# DUF664 domain-containing protein: a minibinder, replacement by replacement

The target is a DUF664 domain-containing protein from Micrococcales.

Target sequence: MTAGITRATLQWYIDSALAKLLARADELDEVGGAELLCRQPEVEGANSVYALIVHCCGVMERWGGETIAGRSISRDRSAEFTAAGTLDQLEAIVAAQRRRWVEDLADFEADEVPRGPDGWEEGDPEPITQGFVALHVVEELFQHLGHVDLSVDLVRGR

Starting minibinder: SELSPEIRALAELIMINPGYGIRRLLRKAAGNPSIRDELKAPKRDDPAAQAEAAEASRKVDFSDEEAVIAFLRSL

In silico complex, binder last:
């Protein structure tokens, strides 16, 4: 390996983000259970911690499964933002998605083109690689960790 | 061998973060005797058993799924 991002480094950052996301969910669950975990903040555009984490799993499914691995997926993005459940159910969702991510990246080649539709928005850099897509997933997870941090503050009070 | 969905999820949580995953294991085992029996995990209020589990966990490569599963089954 002469250059590029490794699968191990990617996994470290993915796991780092997932761990931090779950830690905030666990915090809310300890304070107020599923009700607080799933509470919609009273700020327009803000989302519950539960929904944000489910959305992160959807991001991993879309880009890891469909784009990088070329796997046929079924995803309802809008449903992610109304998702609700218990911490146990959320953990099961995250665990299943992490397992799929590991499997989807089994043949990861950072400098090669994606194996499925890239679906990149108009105006994005071209061409894109599997490494570019994987870094975007890391970017999305840490961006949403910031949203989760704010949602935690909002639902816990002033 | 086929793991229950609950044990499979716990293994994955431990691979995400050993500290988080092991804390969740102990809390789930305390509240669910069937998880406790399947994993033989120490009771939450048994400090000696918790210390033994913590000692065993220090020697496990938590990036290795087979090692994590073996750890869970050895508790």
């Amino acid at each position: 390996m002469t250059a590029g991002i490794t699968r191990a480094t990617l996994q470290w950052y993915i796991d780092s983000a997932l761990a931090k996301l779950l830690a905030r969910a666990d915090e809310l669950d300890e304070v107020g259970g599923a009700e607080l975990l799933c509470r919609q903040p009273e700020v327009e555009g803000a989302n519950s911690v539960y929904a944000l984490i489910v959305h992160c799993c959807g991001v991993m499914e879309r880009w890891g499964g469909e784009t990088i691995a070329g796997r046929s997926i079924s995803r309802d993005r809008s449903a992610e933002f109304t998702a609700a459940g218990t911490l146990d159910q959320l953990e099961a969702i995250v665990a299943a998605q992490r397992r799929r991510w590991v499997e989807d990246l089994a043949d990861f080649e950072a400098d090669e083109v994606p194996r499925g539709p890239d679906g990149w928005e108009e105006g994005d850099p071209e061409p894109i690689t599997q490494g570019f897509v994987a870094l975007h997933v890391v970017e999305e997870l840490f961006q949403h960790l910031g949203h989760v941090d704010l949602s935690v503050d909002l639902v816990r009070g002033r | 061998s086929e793991l229950s969905p609950e044990i499979r999820a716990l293994a994955e949580l431990i691979m995400i973060n050993p500290g988080y995953g092991i804390r969740r294991l102990l809390r789930k085992a305390a509240g669910n005797p069937s998880i406790r029996d399947e994993l033989k995990a120490p009771k939450r209020d048994d400090p000696a058993a918790q210390a033994e589990a913590a000692e065993a966990s220090r020697k496990v490569d938590f990036s290795d799924e087979e090692a994590v599963i073996a750890f869970l089954r050895s508790l």

Nothing here was measured in a lab: the structures are computed, and each effect was called from how a structure prediction model scored the interface.

## Phenylalanine in place of Arg8, serine in place of Leu13, tyrosine in place of Met15

This design changed three residues on the binder's first helix. It is predicted to bind far more weakly than the running best, here the starting design, which stayed in place. Leu13 had rested against the target's Glu91, Met15 had only grazed Asp15 and Arg98, and Arg8 had no steady contact. The model could not place the new interface reliably, so the new contacts are unknown. One likely factor is that serine is smaller and more polar than leucine, but the three replacements were not separated.

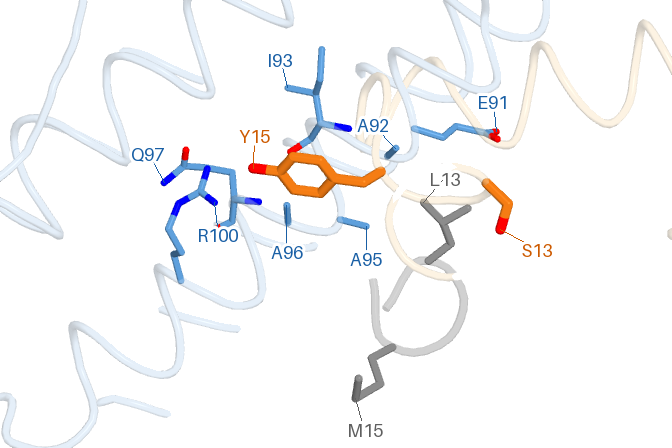
Serine in place of Leu13 and tyrosine in place of Met15, laid onto the earlier design's pose, with the old side chains gray, the new ones orange and target residues including Glu91, Ala92 and Ala95 blue. Here and below, any dashes link polar atoms that lie close in one sampled model; the description keeps to bonds found in a majority of the models.

## Valine in place of Ala9, tyrosine in place of Arg24, arginine in place of Lys28, lysine in place of Glu65

Predicted affinity is far lower with these four replacements, and the running best was kept. Arg24, on helix 2, had formed salt bridges with the target's Asp88 and Glu91 and lain against Leu87. Lys28 paired with the same two acids, Glu65 on helix 5 paired with the target's Arg99, and Ala9 made slight contact with Ala95. No trustworthy pose came back. Charge may explain part of the loss: tyrosine gives up Arg24's positive charge, and lysine at 65 would face Arg99 with a like charge.

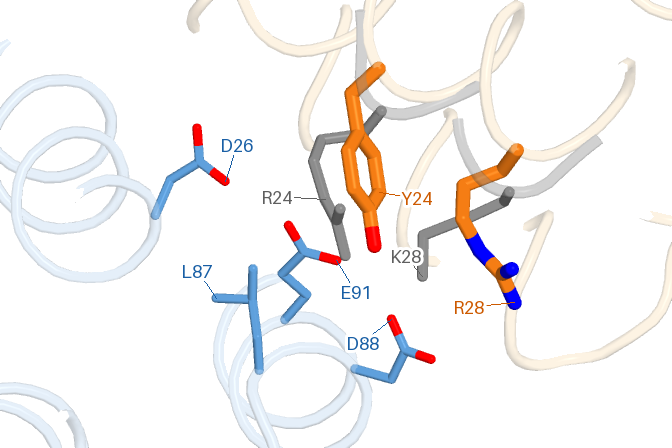
Tyrosine in place of Arg24 and arginine in place of Lys28, laid onto the earlier design's pose, near the target's Asp26, Leu87, Asp88 and Glu91.

## Lysine in place of Arg8, serine in place of Glu12, phenylalanine in place of Tyr20

This combination is predicted to diminish binding severely, so nothing was carried forward. Glu12 had formed salt bridges with the target's Arg98 and Arg99 while also touching Ala95. Tyr20 had sat against Leu22, Asp26 and Glu91, with a hydrogen bond to Glu91. The replacement contacts could not be read with any confidence. Serine has no charge to offer the two arginines, and phenylalanine lacks tyrosine's hydroxyl; either loss, or both, could matter.

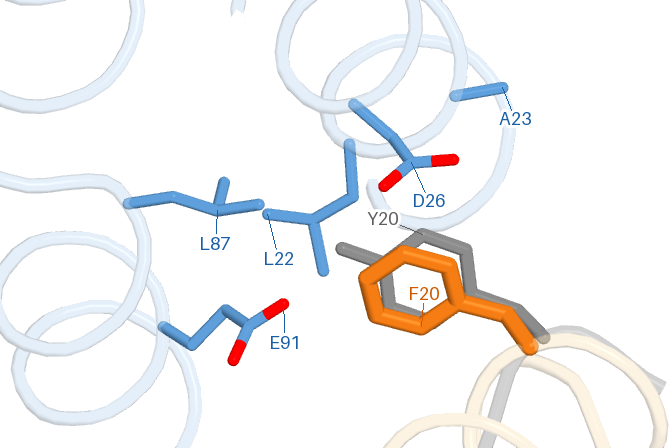
Phenylalanine in place of Tyr20, near the target's Leu22, Ala23, Asp26, Leu87 and Glu91.

## Isoleucine in place of Ala9, proline in place of Ile16, leucine in place of Arg27

With these three replacements the design is predicted to bind much more weakly, and the running best did not change. Ile16, late in helix 1, had nestled against the target's Leu18, Ala19 and Arg98. Arg27 had a salt bridge with Glu30, and Ala9 lightly met Ala95. The prediction did not settle on an interface. Proline tends to disturb a helix, and leucine cannot form Arg27's salt bridge, so there are at least two plausible causes.

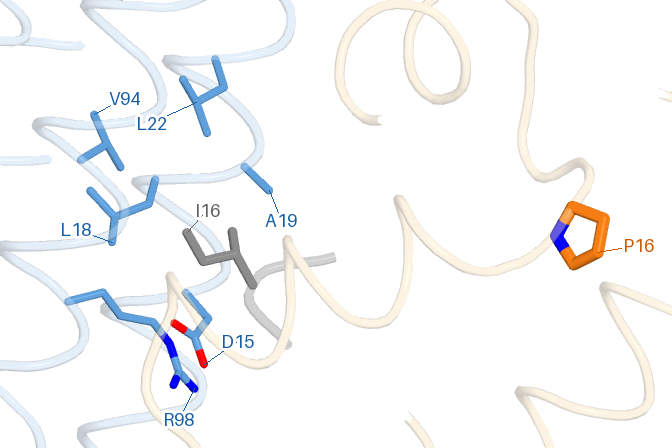
Proline in place of Ile16, laid onto the earlier design's pose, near the target's Asp15, Leu18, Ala19, Leu22, Val94 and Arg98.

## Valine in place of Ala9, methionine in place of Glu12, glutamate in place of Leu13, glutamate in place of Arg24

Binding is predicted to fall steeply here, and the running best stood. The target's Glu91 had been met by Leu13 and by the positive charge of Arg24; its Arg98 and Arg99 had been paired with Glu12. The modelled complex was too uncertain to show what took over. The likeliest problem is electrostatic: two new glutamates would face an acidic patch of the target, while methionine leaves its arginines without a partner.

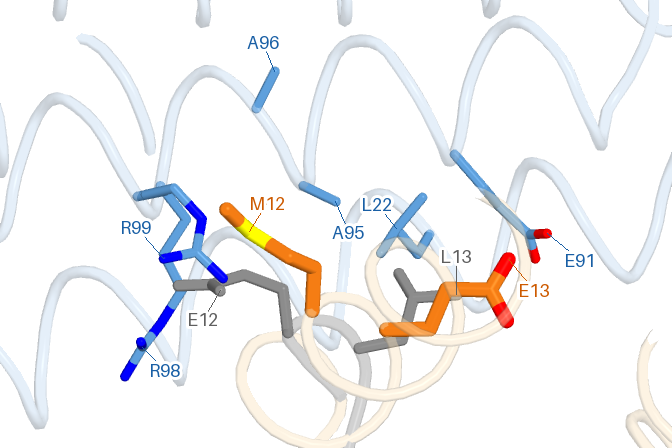
Methionine in place of Glu12 and glutamate in place of Leu13, laid onto the earlier design's pose, near the target's Leu22, Glu91, Ala95, Arg98 and Arg99.

## Leucine in place of Glu12, phenylalanine in place of Met15, arginine in place of Tyr20

This design is predicted to have far lower affinity than the running best and was set aside. Before the change, Glu12 bridged to the target's Arg98 and Arg99, Met15 had marginal contact with Asp15 and Arg98, and Tyr20 both touched and hydrogen-bonded Glu91. What replaced those contacts is unclear, as the pose was not dependable. Leucine's lack of charge probably hurts beside two arginines, though the shares of the three replacements cannot be told apart.

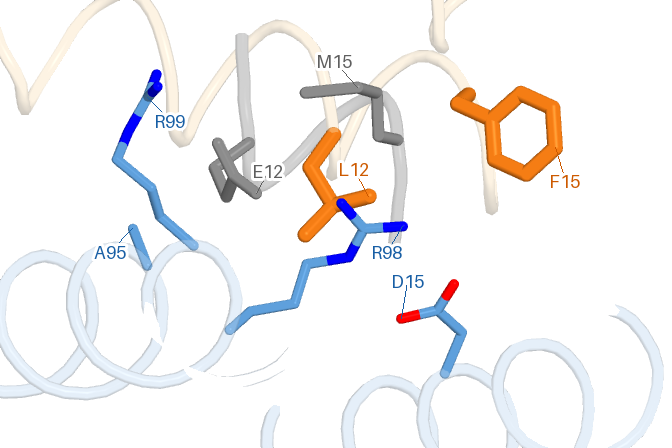
Leucine in place of Glu12 and phenylalanine in place of Met15, laid onto the earlier design's pose, near the target's Asp15, Ala95, Arg98 and Arg99.

## Glycine in place of Ala9, asparagine in place of Glu12, leucine in place of Asn17, aspartate in place of Glu65

Taken together, these four are predicted to weaken binding greatly; the running best remained. Glu12 and Glu65 had both formed salt bridges with the target's Arg99, Glu12 reaching Arg98 as well, and Asn17, in the loop after helix 1, lay against Ala19. No firm interface was predicted. Asparagine is close to glutamate in polarity but carries no charge, which fits a need for charge at position 12. Aspartate at 65 keeps the charge on a shorter side chain, and its own effect is hidden by the others.

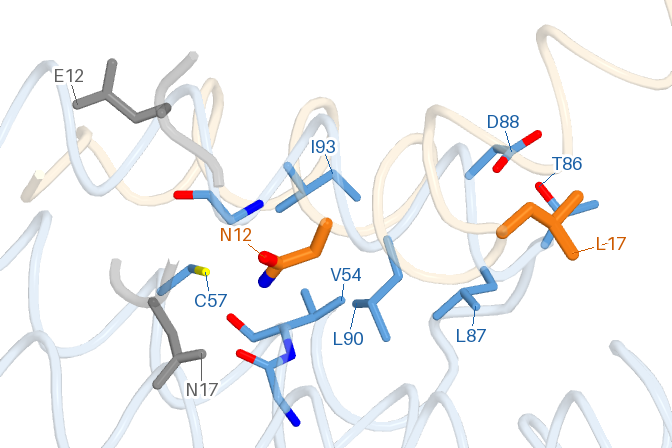
Asparagine in place of Glu12 and leucine in place of Asn17, laid onto the earlier design's pose, with target residues including Ile53, Leu87, Asp88 and Val94.

## Asparagine in place of Arg8, histidine in place of Tyr20, isoleucine in place of Arg27

Another large loss of binding is predicted, and again the running best was retained. Tyr20 had contacted the target's Leu22, Asp26 and Glu91, and Arg27 had paired with Glu30; Arg8 had nothing steady to lose. The new arrangement could not be resolved. Isoleucine removes the charge that met Glu30, and histidine is a smaller ring without tyrosine's hydroxyl. Either may contribute.

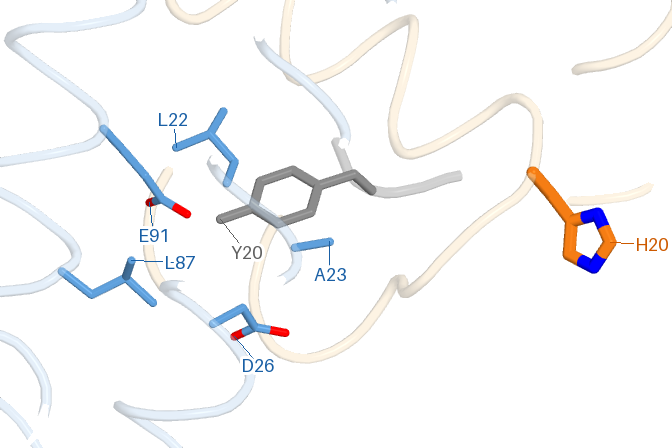
Histidine in place of Tyr20, laid onto the earlier design's pose, near the target's Leu22, Ala23, Asp26, Leu87 and Glu91.

## Valine in place of Ala9, glutamate in place of Gly19

This design is predicted to bind more tightly, and it became the running best. Ala9 had only brushed the target's Ala95; Val9 settles against Glu91, Ala92 and Ala95. The larger nonpolar side chain probably helps by filling more space beside the two alanines. Position 19, on helix 2, has no steady target contact before or after, so any contribution from Glu19 is not visible at the interface. The pair was not split.

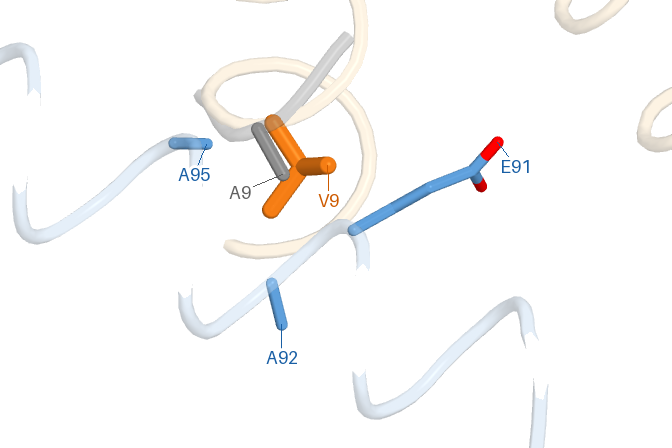
Valine in place of Ala9, near the target's Glu91, Ala92 and Ala95.

## Alanine in place of Ser34, glutamate in place of Lys43, lysine in place of Arg58

Predicted affinity is essentially unchanged, so these replacements were not carried forward. None of the three positions, on helix 3, in a loop and on helix 4, had a steady contact with the target, and none gained one. Distance from the target would explain why even the charge reversal at 43 made little difference.

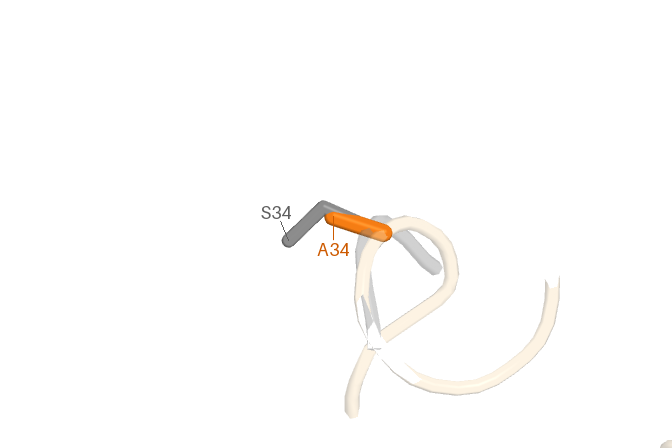
Alanine in place of Ser34, with no target residue close enough to be drawn.

## Alanine in place of Val9, leucine in place of Glu12, phenylalanine in place of Met15

Compared with the running best, this design is predicted to bind far more weakly, and it was dropped. Val9 had touched the target's Glu91, Ala92 and Ala95, Glu12 held Arg98 and Arg99, and Met15 was at the edge of contact. The model offered no reliable new pose. Alanine at 9 merely restores the starting residue, so it is unlikely to account for so large a drop. Suspicion falls on Leu12, which cannot pair with arginine, on Phe15, or on both.

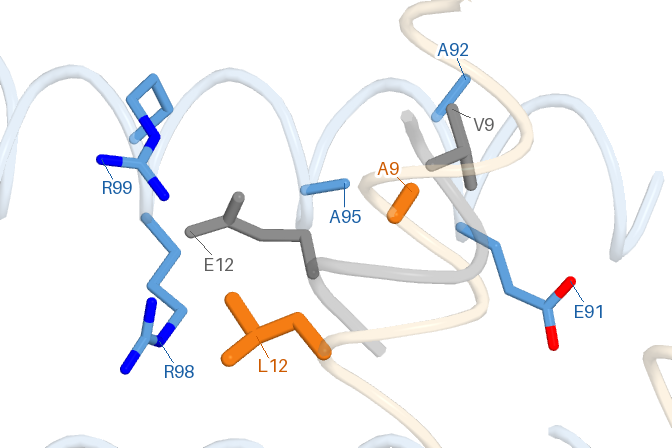
Leucine in place of Glu12 and alanine in place of Val9, laid onto the earlier design's pose, near the target's Glu91, Ala92, Ala95, Arg98 and Arg99.

## Aspartate in place of Glu12, alanine in place of Leu13, glutamine in place of Asn17, tryptophan in place of Tyr20

The prediction is much weaker binding, and the running best held. All four positions had touched the target: Glu12 at Ala95, Arg98 and Arg99, Leu13 at Glu91, Asn17 at Ala19, and Tyr20 at Leu22, Asp26 and Glu91. Their replacements had no well-defined pose. These are fairly mild changes of kind, but each alters size, and a close-fitting surface may not absorb four at once. Which one matters most is unknown.

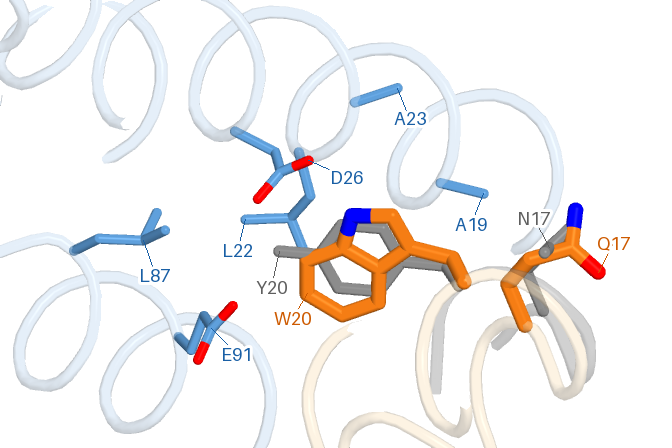
Tryptophan in place of Tyr20 and glutamine in place of Asn17, near the target's Ala19, Leu22, Ala23, Asp26, Leu87 and Glu91.

## Leucine in place of Glu12, aspartate in place of Leu13, asparagine in place of Arg24, asparagine in place of Lys28

These replacements are predicted to cut binding drastically, leaving the running best as it was. Arg24 and Lys28 had both formed salt bridges with the target's Asp88 and Glu91, and Glu12 had done so with Arg98 and Arg99. The resulting contacts could not be established. The probable reason is lost charge pairing on both sides of the interface, with Asp13 adding a negative charge near Glu91.

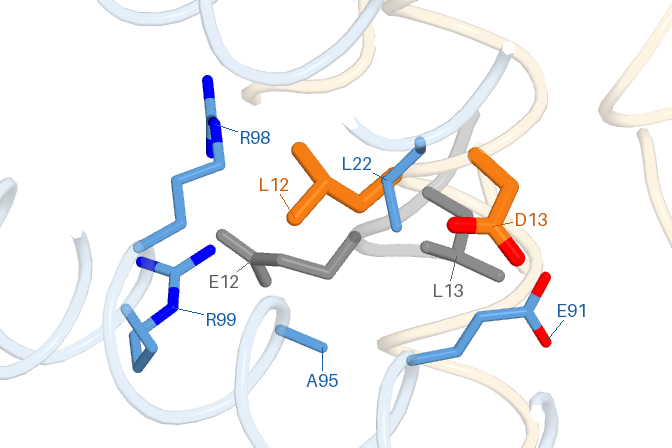
Leucine in place of Glu12 and aspartate in place of Leu13, laid onto the earlier design's pose, near the target's Leu22, Glu91, Ala95, Arg98 and Arg99.

## Valine in place of Ile7, glutamate in place of Lys43, phenylalanine in place of Asp45, tyrosine in place of Gln50

Binding is predicted to stay about level, and the running best was left alone. No steady target contact existed at any of these positions, and none appeared. New aromatic side chains at 45 and 50 are probably of little use where they do not meet the target.

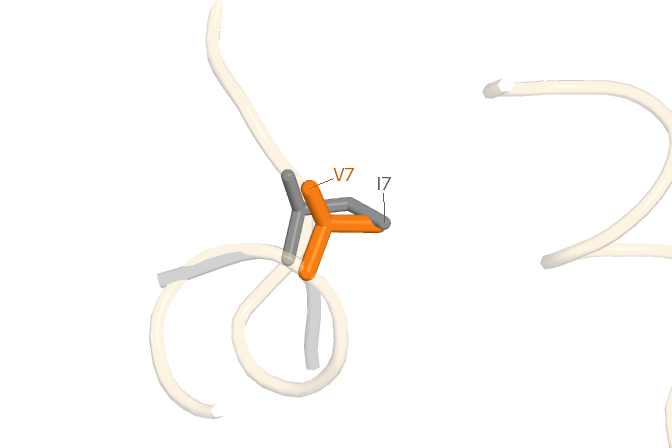
Valine in place of Ile7, with no target residue close enough to be drawn.

## Serine in place of Asn32, isoleucine in place of Ala53, lysine in place of Ala56

These replacements are predicted to boost binding, and all three were carried forward. Yet none of the positions, one in a loop and two on helix 4, touches the target steadily before or after. The contacts therefore do not explain the gain. An effect on the binder's own fold is possible, but nothing here shows it, and no single replacement can be credited.

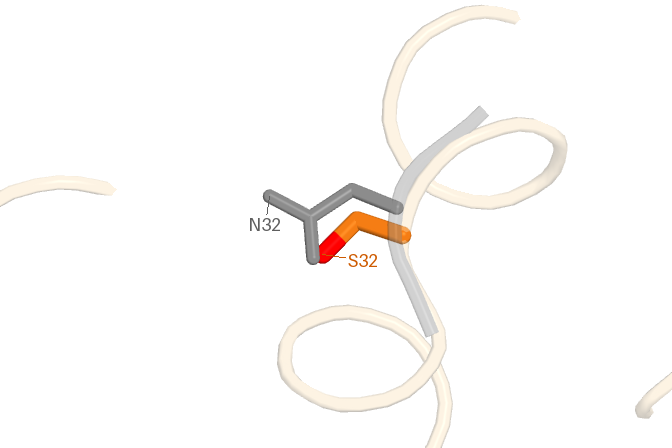
Serine in place of Asn32, with no target residue close enough to be drawn.

## Arginine in place of Lys28, glutamate in place of Arg44, arginine in place of Glu52, serine in place of Lys59

Predicted affinity is higher again, and this design became the running best. Lys28 already formed salt bridges with the target's Asp88 and Glu91; Arg28 keeps both and also lies against Asp88. Its positive charge suits that acidic pair. Positions 44, 52 and 59 remain without steady target contact, so whether the gain comes from Arg28 or from them is open.

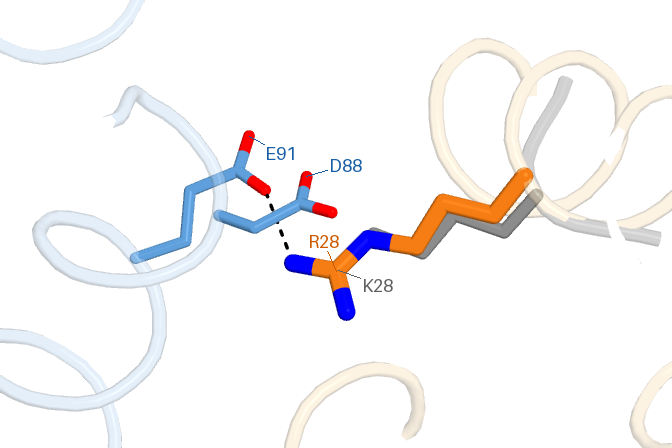
Arginine in place of Lys28, near the target's Asp88 and Glu91.

## Phenylalanine in place of Leu3, alanine in place of Ser57

No real change in binding is predicted, and neither replacement was kept. Leu3, in the loop before helix 1, and Ser57, on helix 4, had no steady contact with the target, and their replacements found none. That absence probably accounts for the flat result.

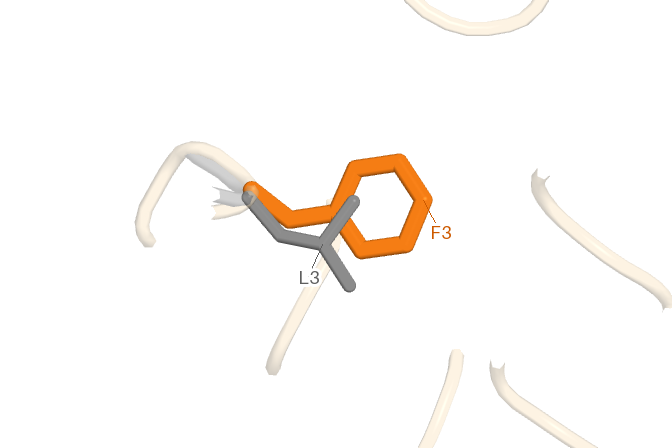
Phenylalanine in place of Leu3, with no target residue close enough to be drawn.

## Lysine in place of Arg28, alanine in place of Ser34

This design is predicted to bind about as well as the running best, which kept its place. Lys28 retains the salt bridges with the target's Asp88 and Glu91 and loses only the extra contact with Asp88; position 34 is still away from the target. Either basic side chain seems to serve at 28. This also hints that Arg28 was not the main source of the previous gain, unless Ala34 masked a small loss.

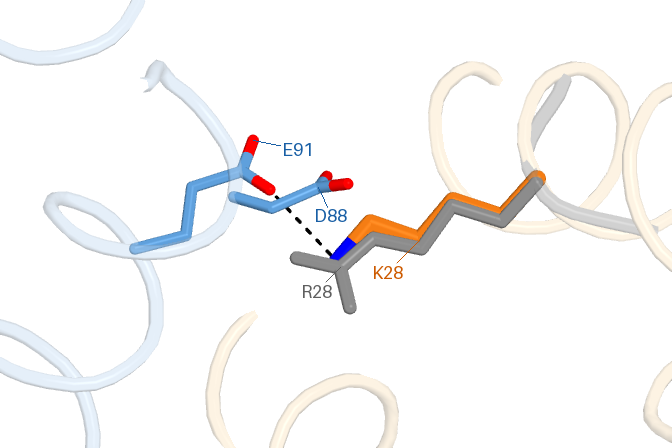
Lysine in place of Arg28, near the target's Asp88 and Glu91.

## Alanine in place of Val9, proline in place of Glu12, proline in place of Arg23, glutamine in place of Arg28

Binding is predicted to be far weaker, and the running best was kept. This time the pose can be read. Pro12 still touches the target's Ala95, Arg98 and Arg99 but has lost both salt bridges. Pro23 loses those that Arg23 made with Asp26 and Glu30, Gln28 has only faint contact with Asp88 and Glu91, and Ala9 falls back to a light touch on Ala95. Two small gains, a hydrogen bond from Arg8's backbone to Arg99 and contact between Leu13 and Ala95, did not make up for this. Lost charge pairing is the likely main cause.

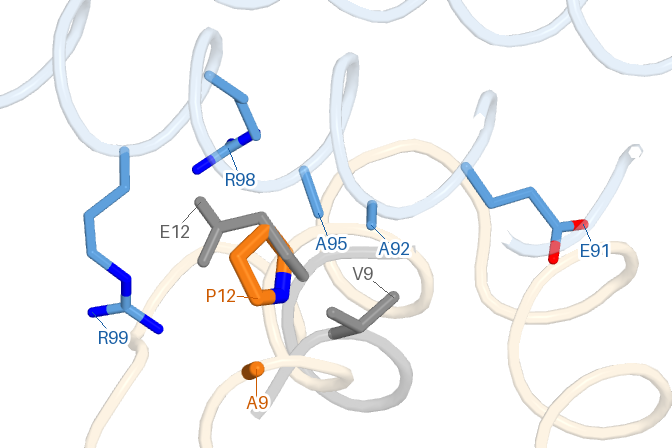
Proline in place of Glu12 and alanine in place of Val9, near the target's Glu91, Ala92, Ala95, Arg98 and Arg99.

## The overall best

The best design is the one that brought in Arg28, Glu44, Arg52 and Ser59, on top of Val9, Glu19, Ser32, Ile53 and Lys56. It is predicted to bind far more tightly than the starting design.

Final minibinder: SELSPEIRVLAELIMINPEYGIRRLLRRAAGSPSIRDELKAPKEDDPAAQARIAEKSRSVDFSDEEAVIAFLRSL

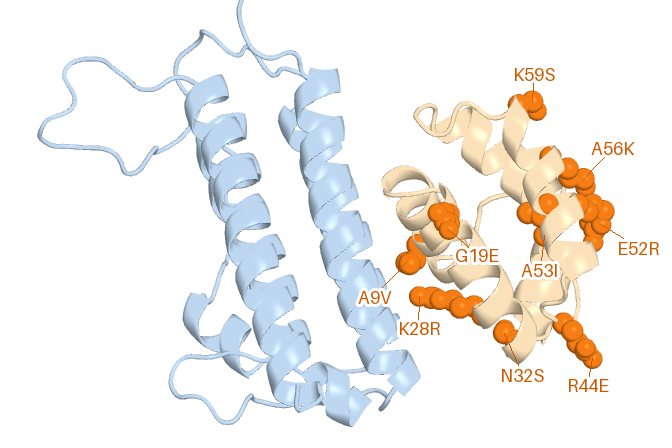
The whole final complex, with the target pale blue, the binder pale orange, and the side chains that differ from the start as orange spheres.

## What this target wants from a binder

The predictions favor a binder whose charges mirror the target's. Basic side chains belong on helix 2, where Arg23, Arg24, Arg27 and Arg28 meet the target's Asp26, Glu30, Asp88 and Glu91. At 28, lysine and arginine look interchangeable; neutral residues there appeared only in designs that lost heavily.

On helix 1, glutamate at 12 faces the target's Arg98 and Arg99. Every replacement tried there, whether nonpolar, polar or the shorter aspartate, came with a large predicted loss, though always alongside other changes. Glu65 also pairs with Arg99, and its replacements carry the same caveat.

Between the charges, the predictions favor a modest nonpolar side chain at 9, where valine came with a gain, and keeping Leu13, Ile16 and Tyr20. Tyr20 combines broad contact with a hydrogen bond to Glu91, and phenylalanine, histidine, arginine and tryptophan all featured in much weaker designs. Asn17 and Met15 are best left alone until tested singly.

What to avoid is acidic residues facing Asp88 and Glu91, uncharged ones facing Arg98 and Arg99, proline within the contacting helices, and several changes to contact residues at once. Away from the interface, many replacements did nothing, but two sets that included such positions came with gains that the contacts do not explain. Those deserve testing one at a time.